# Mutational analysis of a minibinder against a bacterial VOC domain-containing protein

The binder covered a patch of its target, a bacterial VOC domain-containing protein, where a helix met neighboring strands and loops. Valine, alanine and isoleucine side chains formed the nonpolar part of this surface, with amide and charged groups alongside. The 63-residue minibinder faced it with its second and third helices.

Target sequence: MKNHLSLYVSNLVASADFYTRFLGVEPVKIKADYAKFELLDSGLVLSLVQNPERVNAGFGHVGFVVESADAVQAWQTQAEQRGVQIALIEQQTRCCYALQDKFWVHDPDGVQWEVYAFHEDSEWNDPEFSSQVVKEQAHAVCCSQ

Starting binder sequence: LSEDELDELLRYLRARNASPLDVYRRLREMMMEEGGGRIDWDAMNEYYRRLVRRLEEAERRRQ

This is the structural model for those sequences.
Amino acid sequence: MKNHLSLYVSNLVASADFYTRFLGVEPVKIKADYAKFELLDSGLVLSLVQNPERVNAGFGHVGFVVESADAVQAWQTQAEQRGVQIALIEQQTRCCYALQDKFWVHDPDGVQWEVYAFHEDSEWNDPEFSSQVVKEQAHAVCCSQ
Amino acid sequence: LSEDELDELLRYLRARNASPLDVYRRLREMMMEEGGGRIDWDAMNEYYRRLVRRLEEAERRRQ
């Protein structure tokens, strides 16, 4: 099974550059107004469609669930090495009634991406959002926000 | 990029039968180097779309 996500973007080449650096792969297809990425390991098929009038980053967020805190850190490190800015880092936080580790990035149009590891269920959420090592422009939200 | 630089790039890409992906890669490389590690994405979008369209037009004229 594969998962498909399609996004309208304002600037195709800018978004293709961001996703190449974030995902660590080049597009498998690119046209004047379209690009497609395929992640073999995760099964994600990501389409970018240039249409500035239909860009909508306000739908919430999307992300990857990974197996461990080490996997979160490995991805974060590789993305940083490829020049991606990390928007927020959350270590051992209780969000969506679960103990998690994660980081957040924002694409050129403001779409929020989380990469997180689930550790255990929790009967409570932390009362406030906390950041360990991130610039003060973080806007990441818990799953209900 | 100047118009002369774009024309030279187009001739280079046509000679190699470049795909849109080849155009994207080459243009990004050139603009990254000329911009000292920073790209004007609006300009790159314009150049990319122009080059791809001109390559497609040239291919249709041959057929």
């Amino acid at each position: 099974m594969k998962n498909h996500l399609s996004l309208y973007v304002s600037n195709l080449v800018a978004s293709a550059d961001f996703y190449t650096r974030f995902l660590g792969v080049e597009p498998v297809k690119i046209k004047a107004d379209y690009a497609k990425f395929e992640l073999l390991d995760s099964g994600l098929v990501l389409s970018l469609v240039q249409n500035p009038e239909r860009v909508n980053a306000g739908f919430g967020h999307v992300g990857f669930v990974v197996e461990s805190a080490d996997a979160v850190q490995a991805w974060q490190t590789q993305a940083e090495q490829r020049g991606v800015q990390i928007a927020l880092i959350e270590q051992q936080t209780r969000c969506c009634y679960a103990l998690q580790d994660k980081f957040w990035v924002h694409d050129p149009d403001g779409v929020q991406w989380e990469v997180y590891a689930f550790h255990e269920d929790s009967e409570w959420n932390d009362p406030e959002f906390s950041s360990q090592v991130v610039k003060e422009q973080a806007h990441a939200v818990c799953c209900s926000q | 990029l100047s118009e002369d630089e774009l024309d030279e790039l187009l001739r280079y890409l046509r000679a190699r039968n470049a795909s849109p992906l080849d155009v994207y890669r080459r243009l990004r490389e050139m603009m990254m180097e000329e911009g000292g590690g920073r790209i004007d994405w609006d300009a790159m979008n314009e150049y990319y779309r122009r080059l791809v369209r001109r390559l497609e037009e040239a291919e249709r004229r041959r057929q």

All structures and binding outcomes were predicted from models of the complex, and none was measured. Each round mutated the reference, the best design up to that point, and was judged against it.

## Round 1: Asn45Thr

Binder Asn45, in helix 3, lay against target Asn11 and hydrogen-bonded to both it and Gln50. With threonine there, predicted affinity fell sharply. The binder could not be placed reliably, leaving no contacts to interpret. Threonine branches next to the backbone, which may have suited this helical site poorly.

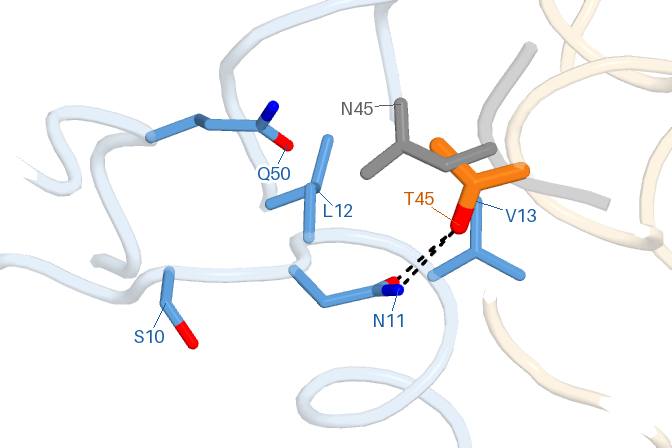
Binder Asn45Thr near target Asn11 and Gln50, with the old side chain gray, the new one orange and target residues blue. These views use one predicted model apiece and draw its polar contacts as dashes; only those that persist from model to model count as bonds in the text.

## Round 2: Tyr24Arg + Arg25Leu + Asp42Glu + Asn45Ser

In helix 2, binder Tyr24 covered target Val13, Ala16 and Ile30 and hydrogen-bonded to the Asp17 backbone, while binder Arg25 formed a salt bridge with target Glu26. In helix 3, binder Asp42 grazed target Asn11 near the hydrogen bonds of binder Asn45. The combination was predicted to be neutral and was not kept.

The new Arg24 took over the bridge to target Glu26 and hydrogen-bonded to target Thr20. Binder Leu25, Glu42 and Ser45 made only marginal contact, but binder Leu21 and Arg28 gained packing. The new interactions may have offset those lost.

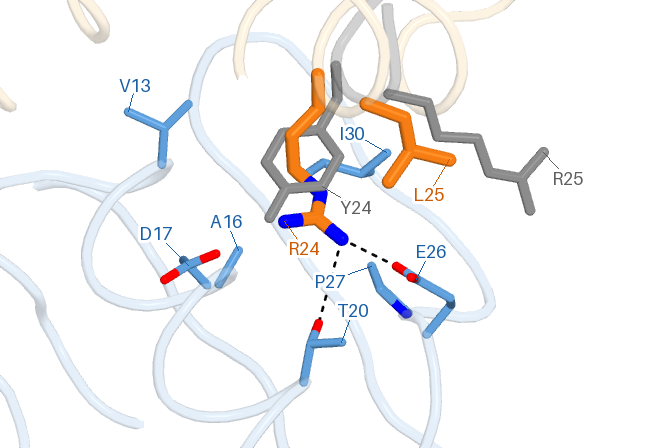
Binder Tyr24Arg + Arg25Leu with target Val13, Thr20, Glu26 and Ile30.

## Round 3: Asn45Leu

Leucine replaced the binder amide that bonded to target Asn11 and Gln50. Predicted affinity hardly moved, and the reference stood. Leu45 rested against target Asn11, Val13 and Gln50, suggesting that nonpolar contact could substitute for the hydrogen bonds.

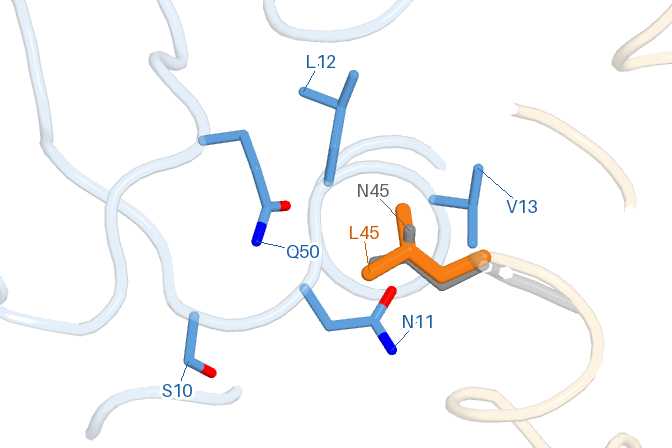
Binder Asn45Leu with target Asn11, Val13 and Gln50.

## Round 4: Arg49Gln

Binder Arg49, in helix 3, hydrogen-bonded to the backbone of target Ala32. Glutamine was predicted to be neutral and was not adopted. It preserved that bond and packed against the same alanine, while binder Asn45 traded its bond to target Asn11 for contact with Val13. The positive charge appeared dispensable.

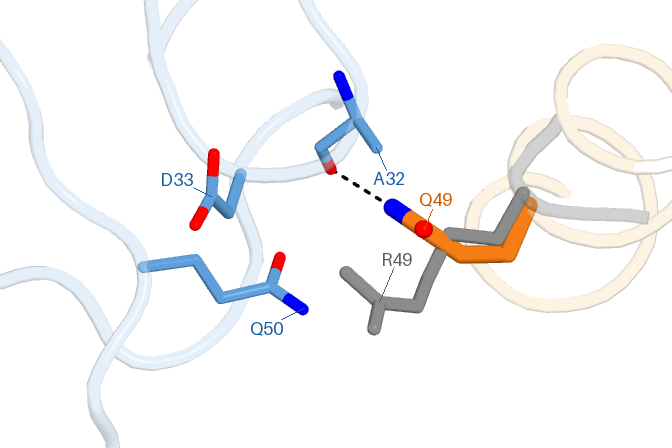
Binder Arg49Gln with target Ala32, Asp33 and Gln50.

## Round 5: Pro20Asp + Asn45Gln + Tyr48Ala + Arg49Ile

Binder Pro20, in helix 2, touched target Ile30. Binder Tyr48, in helix 3, spanned target Val13, Ile30, Lys31 and Ala32 and bonded to the Lys31 backbone, flanked by the polar contacts of binder Asn45 and Arg49. Together, the mutations were predicted to destabilize the complex and were discarded.

Ala48 and Ile49 scarcely reached the target. Binder Asp20 gained a salt bridge to target Lys31, and binder Gln45 added a bond to the target Leu12 backbone. Losing the large ring plausibly outweighed these gains, although its effect was not isolated.

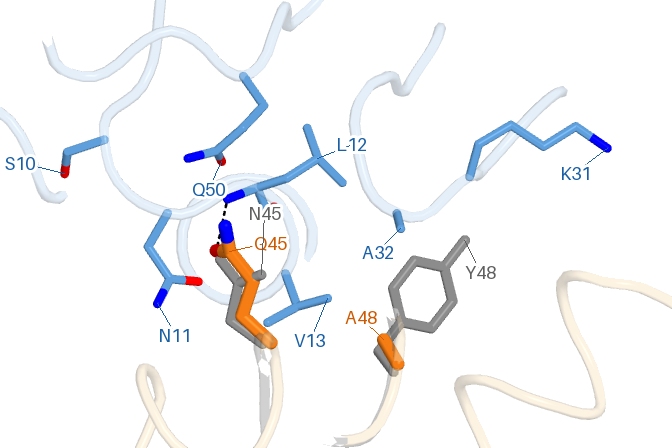
Binder Asn45Gln + Tyr48Ala with target Asn11, Leu12, Val13, Lys31 and Ala32.

## Round 6: Met44Leu

Binder Met44, in helix 3, sat against target Val13. Predicted affinity decreased with leucine, so methionine stayed. Leu44 still touched the valine, but binder Leu21 lost target Ile30, and binder Tyr24 lost target Ala16 and rearranged its contact with Asp17. The branched side chain may have fitted less easily than flexible methionine, disturbing nearby packing.

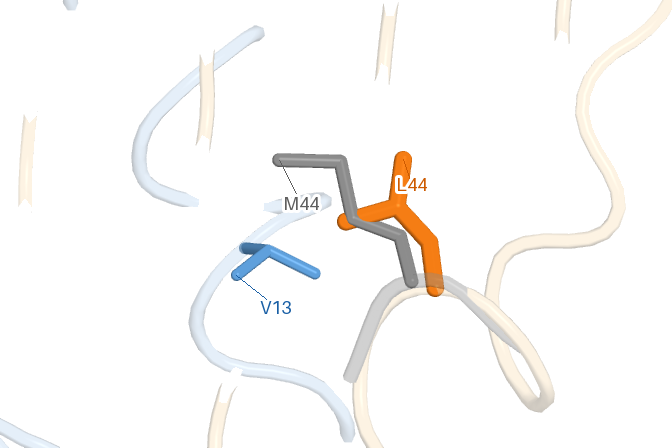
Binder Met44Leu with target Val13.

## Round 7: Leu21Tyr + Arg28Lys + Asn45Phe + Tyr48Met

In helix 2, binder Leu21 contacted target Ile30, and binder Arg28 formed a salt bridge with target Asp17 close to the like-charged target Arg21. Binder Asn45 engaged target Asn11 and Gln50, and binder Tyr48 covered the patch around target Val13 and Ile30. This set was predicted to be strongly deleterious and was dropped. No dependable binding arrangement emerged, so the loss could not be traced to any one mutation.

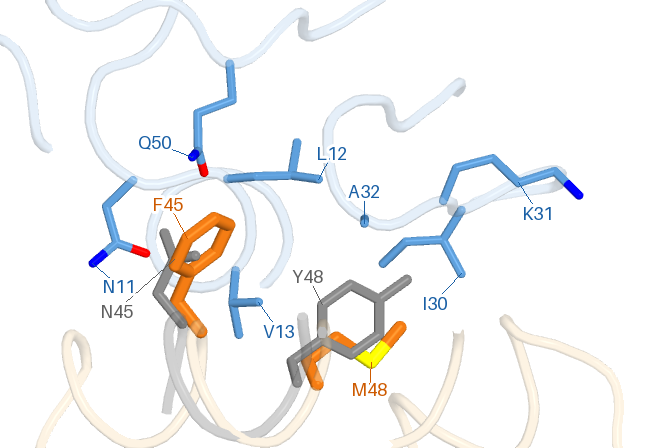
Binder Asn45Phe + Tyr48Met with target Asn11, Val13, Ile30 and Gln50.

## Round 8: Trp41Leu

Binder Trp41, in helix 3, lay across target Val13, Ala14 and Asp17 and made a backbone hydrogen bond with target Asn11. Leucine was expected to hurt greatly and was rejected. The model gave no trustworthy placement, perhaps because leucine could not cover the target helix as a broad, flat ring did.

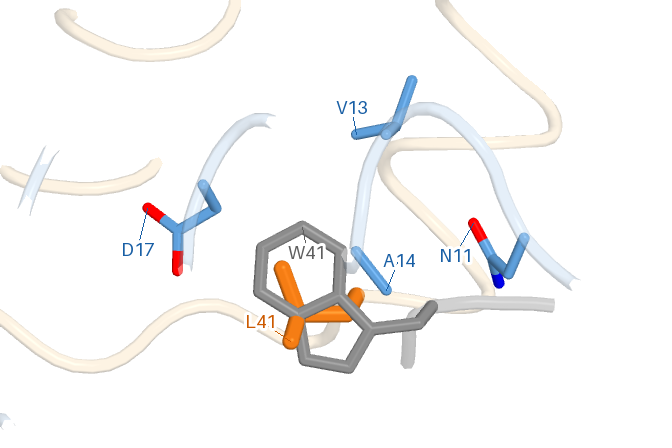
Binder Trp41Leu with target Asn11, Val13, Ala14 and Asp17.

## Round 9: Trp41Asn

The same binder tryptophan, resting on the target helix, was changed to asparagine. Predicted affinity fell steeply, leaving the reference in place. The position of the binder was again uncertain. A short polar amide was probably a poor partner for nonpolar target Val13 and Ala14.

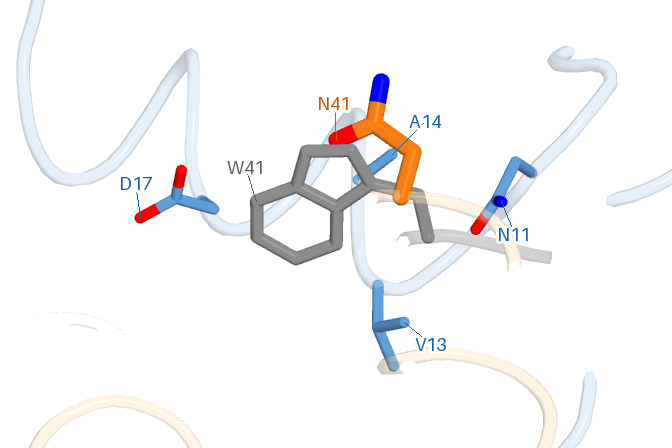
Binder Trp41Asn with target Asn11, Val13, Ala14 and Asp17.

## Round 10: Tyr48Phe

This mutation removed the hydroxyl of binder Tyr48, a residue that hydrogen-bonded to the target Lys31 backbone. Predicted affinity rose, and the variant became the reference. Phe48 lost the bond but still covered target Val13, Ile30, Lys31 and Ala32. Burying a hydroxyl means stripping it of water, and on this largely nonpolar patch the bond may not have repaid that cost.

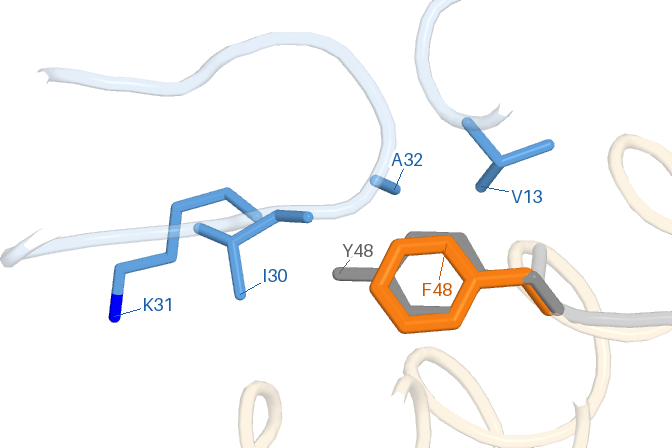
Binder Tyr48Phe with target Val13, Ile30, Lys31 and Ala32.

## Round 11: Val52Ile

Binder Val52, further along helix 3, had no persistent contact with the target. Isoleucine left predicted affinity about the same and was not retained. It just brushed target Ala32, apparently too lightly to matter.

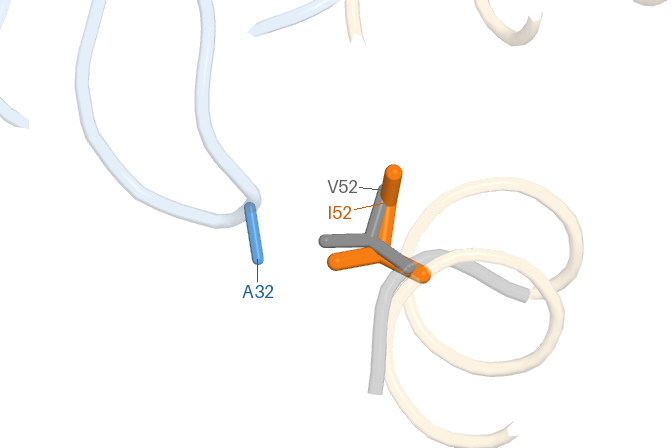
Binder Val52Ile with target Ala32.

## Round 12: Trp41Gln

Glutamine replaced the binder ring that covered target Val13, Ala14 and Asp17. The mutation was predicted to destabilize the complex severely and was set aside. As with leucine and asparagine, no reliable complex was obtained. A longer amide seemed to be no substitute for an aromatic face.

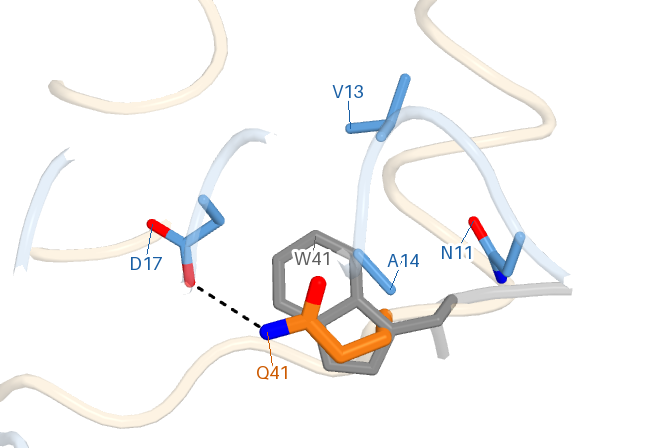
Binder Trp41Gln with target Asn11, Val13, Ala14 and Asp17.

## Round 13: Glu8Asp + Tyr24Phe + Trp41Tyr + Asn45Gln

Binder Glu8, in helix 1, made no lasting target contact. Binder Tyr24 and Trp41 both met target Val13 and Asp17, while binder Asn45 lay against target Asn11 and bonded to Gln50. The combination was predicted to be beneficial, and all four mutations entered the reference.

Binder Phe24 kept its predecessor's nonpolar contacts and packed against target Asp17 instead of bonding to its backbone. Binder Tyr41 preserved the tryptophan's contacts and added a hydrogen bond to that aspartate, against which binder Arg28 also gained packing. Binder Gln45 bonded to the target Leu12 backbone, and binder Asp8 stayed off the interface. Tyrosine probably supplied the aromatic face missing from earlier replacements, but no single mutation could be credited with the gain.

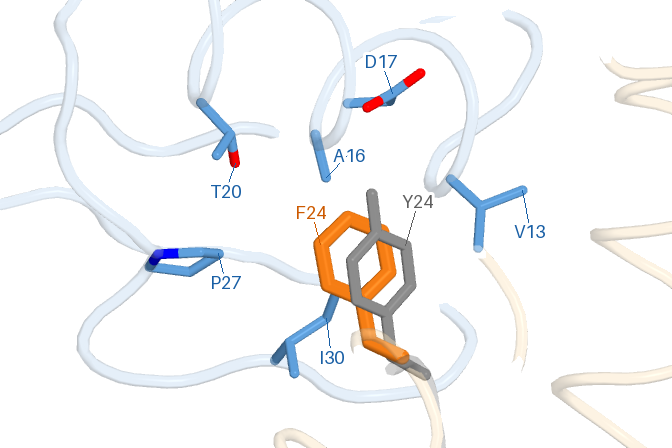
Binder Tyr24Phe with target Val13, Ala16, Asp17 and Ile30.

## Round 14: Leu10Met

Binder Leu10, in helix 1, had no consistent partner on the target. Methionine was expected neither to help nor to hurt and was not carried forward. It also lay outside the interface, which probably made this conservative exchange easy to accommodate.

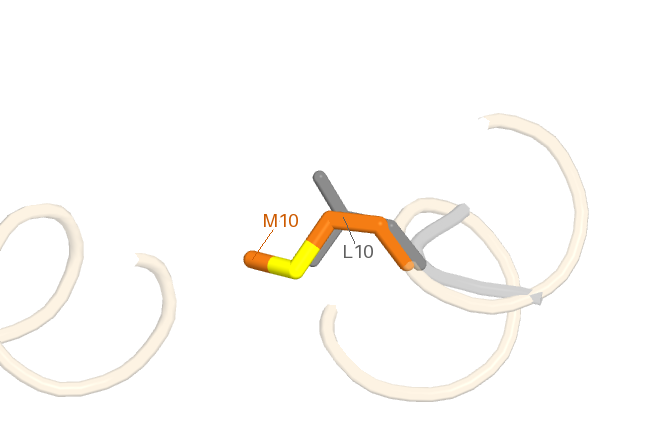
Binder Leu10Met, with no target residue close enough to be drawn.

## Round 15: Pro20Arg + Phe24Tyr + Arg28His + Ile39Leu

Binder Pro20 and Phe24 both touched target Ile30. Target Asp17 met the same phenylalanine, formed a salt bridge with binder Arg28 and was grazed by binder Ile39 from a loop. Predicted affinity decreased sharply, and the reference was unchanged.

Binder Arg20 and Leu39 made only glancing contact, and binder Tyr24 returned to its earlier backbone bond. Binder His28 touched and hydrogen-bonded to target Asp17, but the salt bridge was gone. That loss, poorer packing at target Ile30 and the restored hydroxyl may each have contributed.

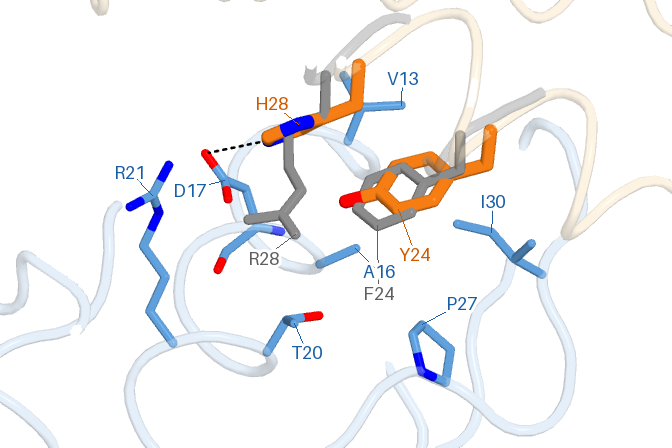
Binder Phe24Tyr + Arg28His with target Val13, Asp17, Arg21 and Ile30.

## Round 16: Val23Ala

Binder Val23, in helix 2, made no stable contact with the target. Predicted affinity increased with alanine, and this design became the reference. Ala23 also lacked a steady partner, so the contacts did not explain the gain. Alanine's greater preference for helices was one possible cause.

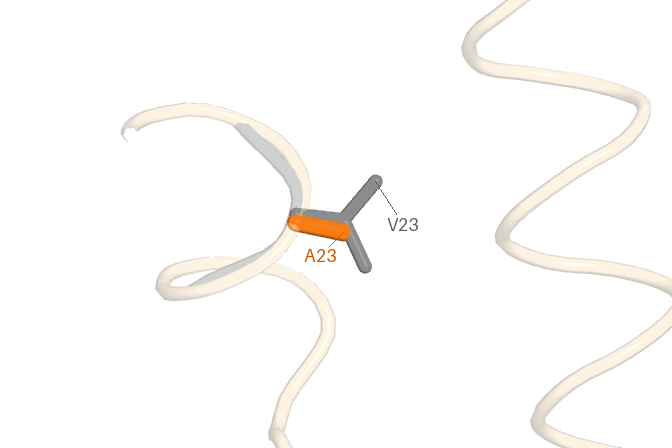
Binder Val23Ala, with no target residue near enough to be shown.

## Round 17: Phe24Leu

Binder Phe24 covered target Val13, Ala16, Asp17 and Ile30. Leucine was predicted to be deleterious and was not kept. It retained only target Val13 and Ile30. Binder Leu21 gained contact with target Glu26, but binder Pro20 lost target Ile30 and binder Gln45 lost a hydrogen bond to target Gln50. Leucine probably covered too little surface and, unlike arginine in round 2, offered no polar contacts in exchange.

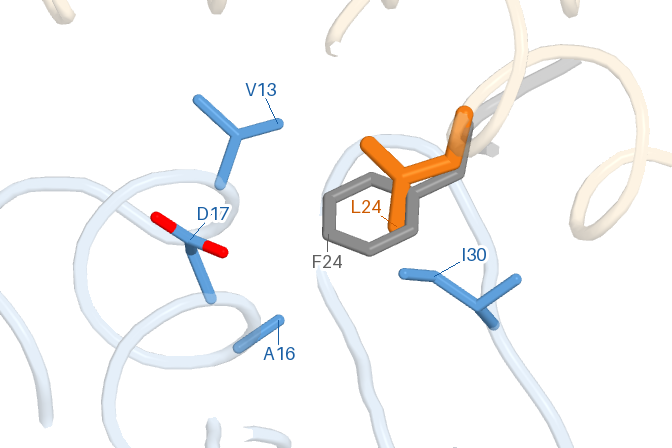
Binder Phe24Leu with target Val13, Ala16, Asp17 and Ile30.

## Glu8Asp + Val23Ala + Tyr24Phe + Trp41Tyr + Asn45Gln + Tyr48Phe

The best design combined the mutations of rounds 10, 13 and 16. Its predicted affinity was far higher than that of the starting binder, and its interface was modelled with confidence.

Final binder sequence: LSEDELDDLLRYLRARNASPLDAFRRLREMMMEEGGGRIDYDAMQEYFRRLVRRLEEAERRRQ

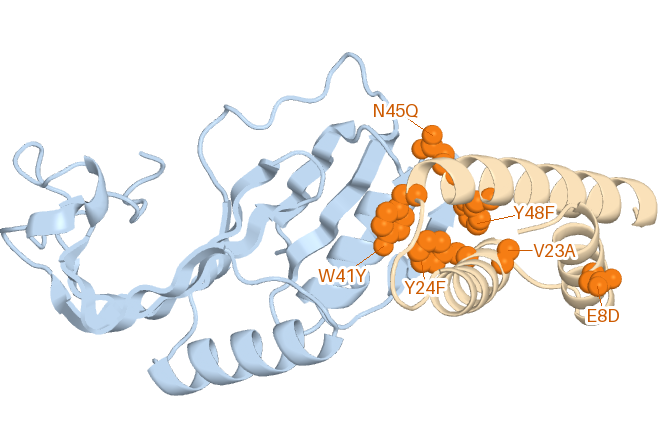
The whole final complex, with the target pale blue, the binder pale orange and side chains that differ from the start as orange spheres.

## What the predictions favored

The predictions favored aromatic side chains at binder positions 24, 41 and 48, gathered around target Val13. Phenylalanine was preferred to tyrosine at 48 and to leucine at 24, although arginine at 24 was tolerated in one combination. Position 41 accepted tryptophan or, alongside other mutations, tyrosine. Methionine at 44 completed this cluster, and binder Pro20 and Leu21 covered target Ile30.

Around the cluster, the favored design paired binder Arg25 and Arg28 with target Glu26 and Asp17, though neither arginine was tested alone. Binder Asp42 hydrogen-bonded to target Asn11, and binder Gln45 to target Gln50 and the Leu12 backbone. Position 45 also accepted asparagine or leucine, the single mutations at binder positions 10, 49 and 52 mattered little, and alanine was preferred to valine at 23.

The predictions most clearly disfavored leucine or an amide at binder position 41 and threonine at 45, followed by leucine at 24 or 44. Combinations that removed the ring at 48 or the arginine at 28 were also expected to hurt.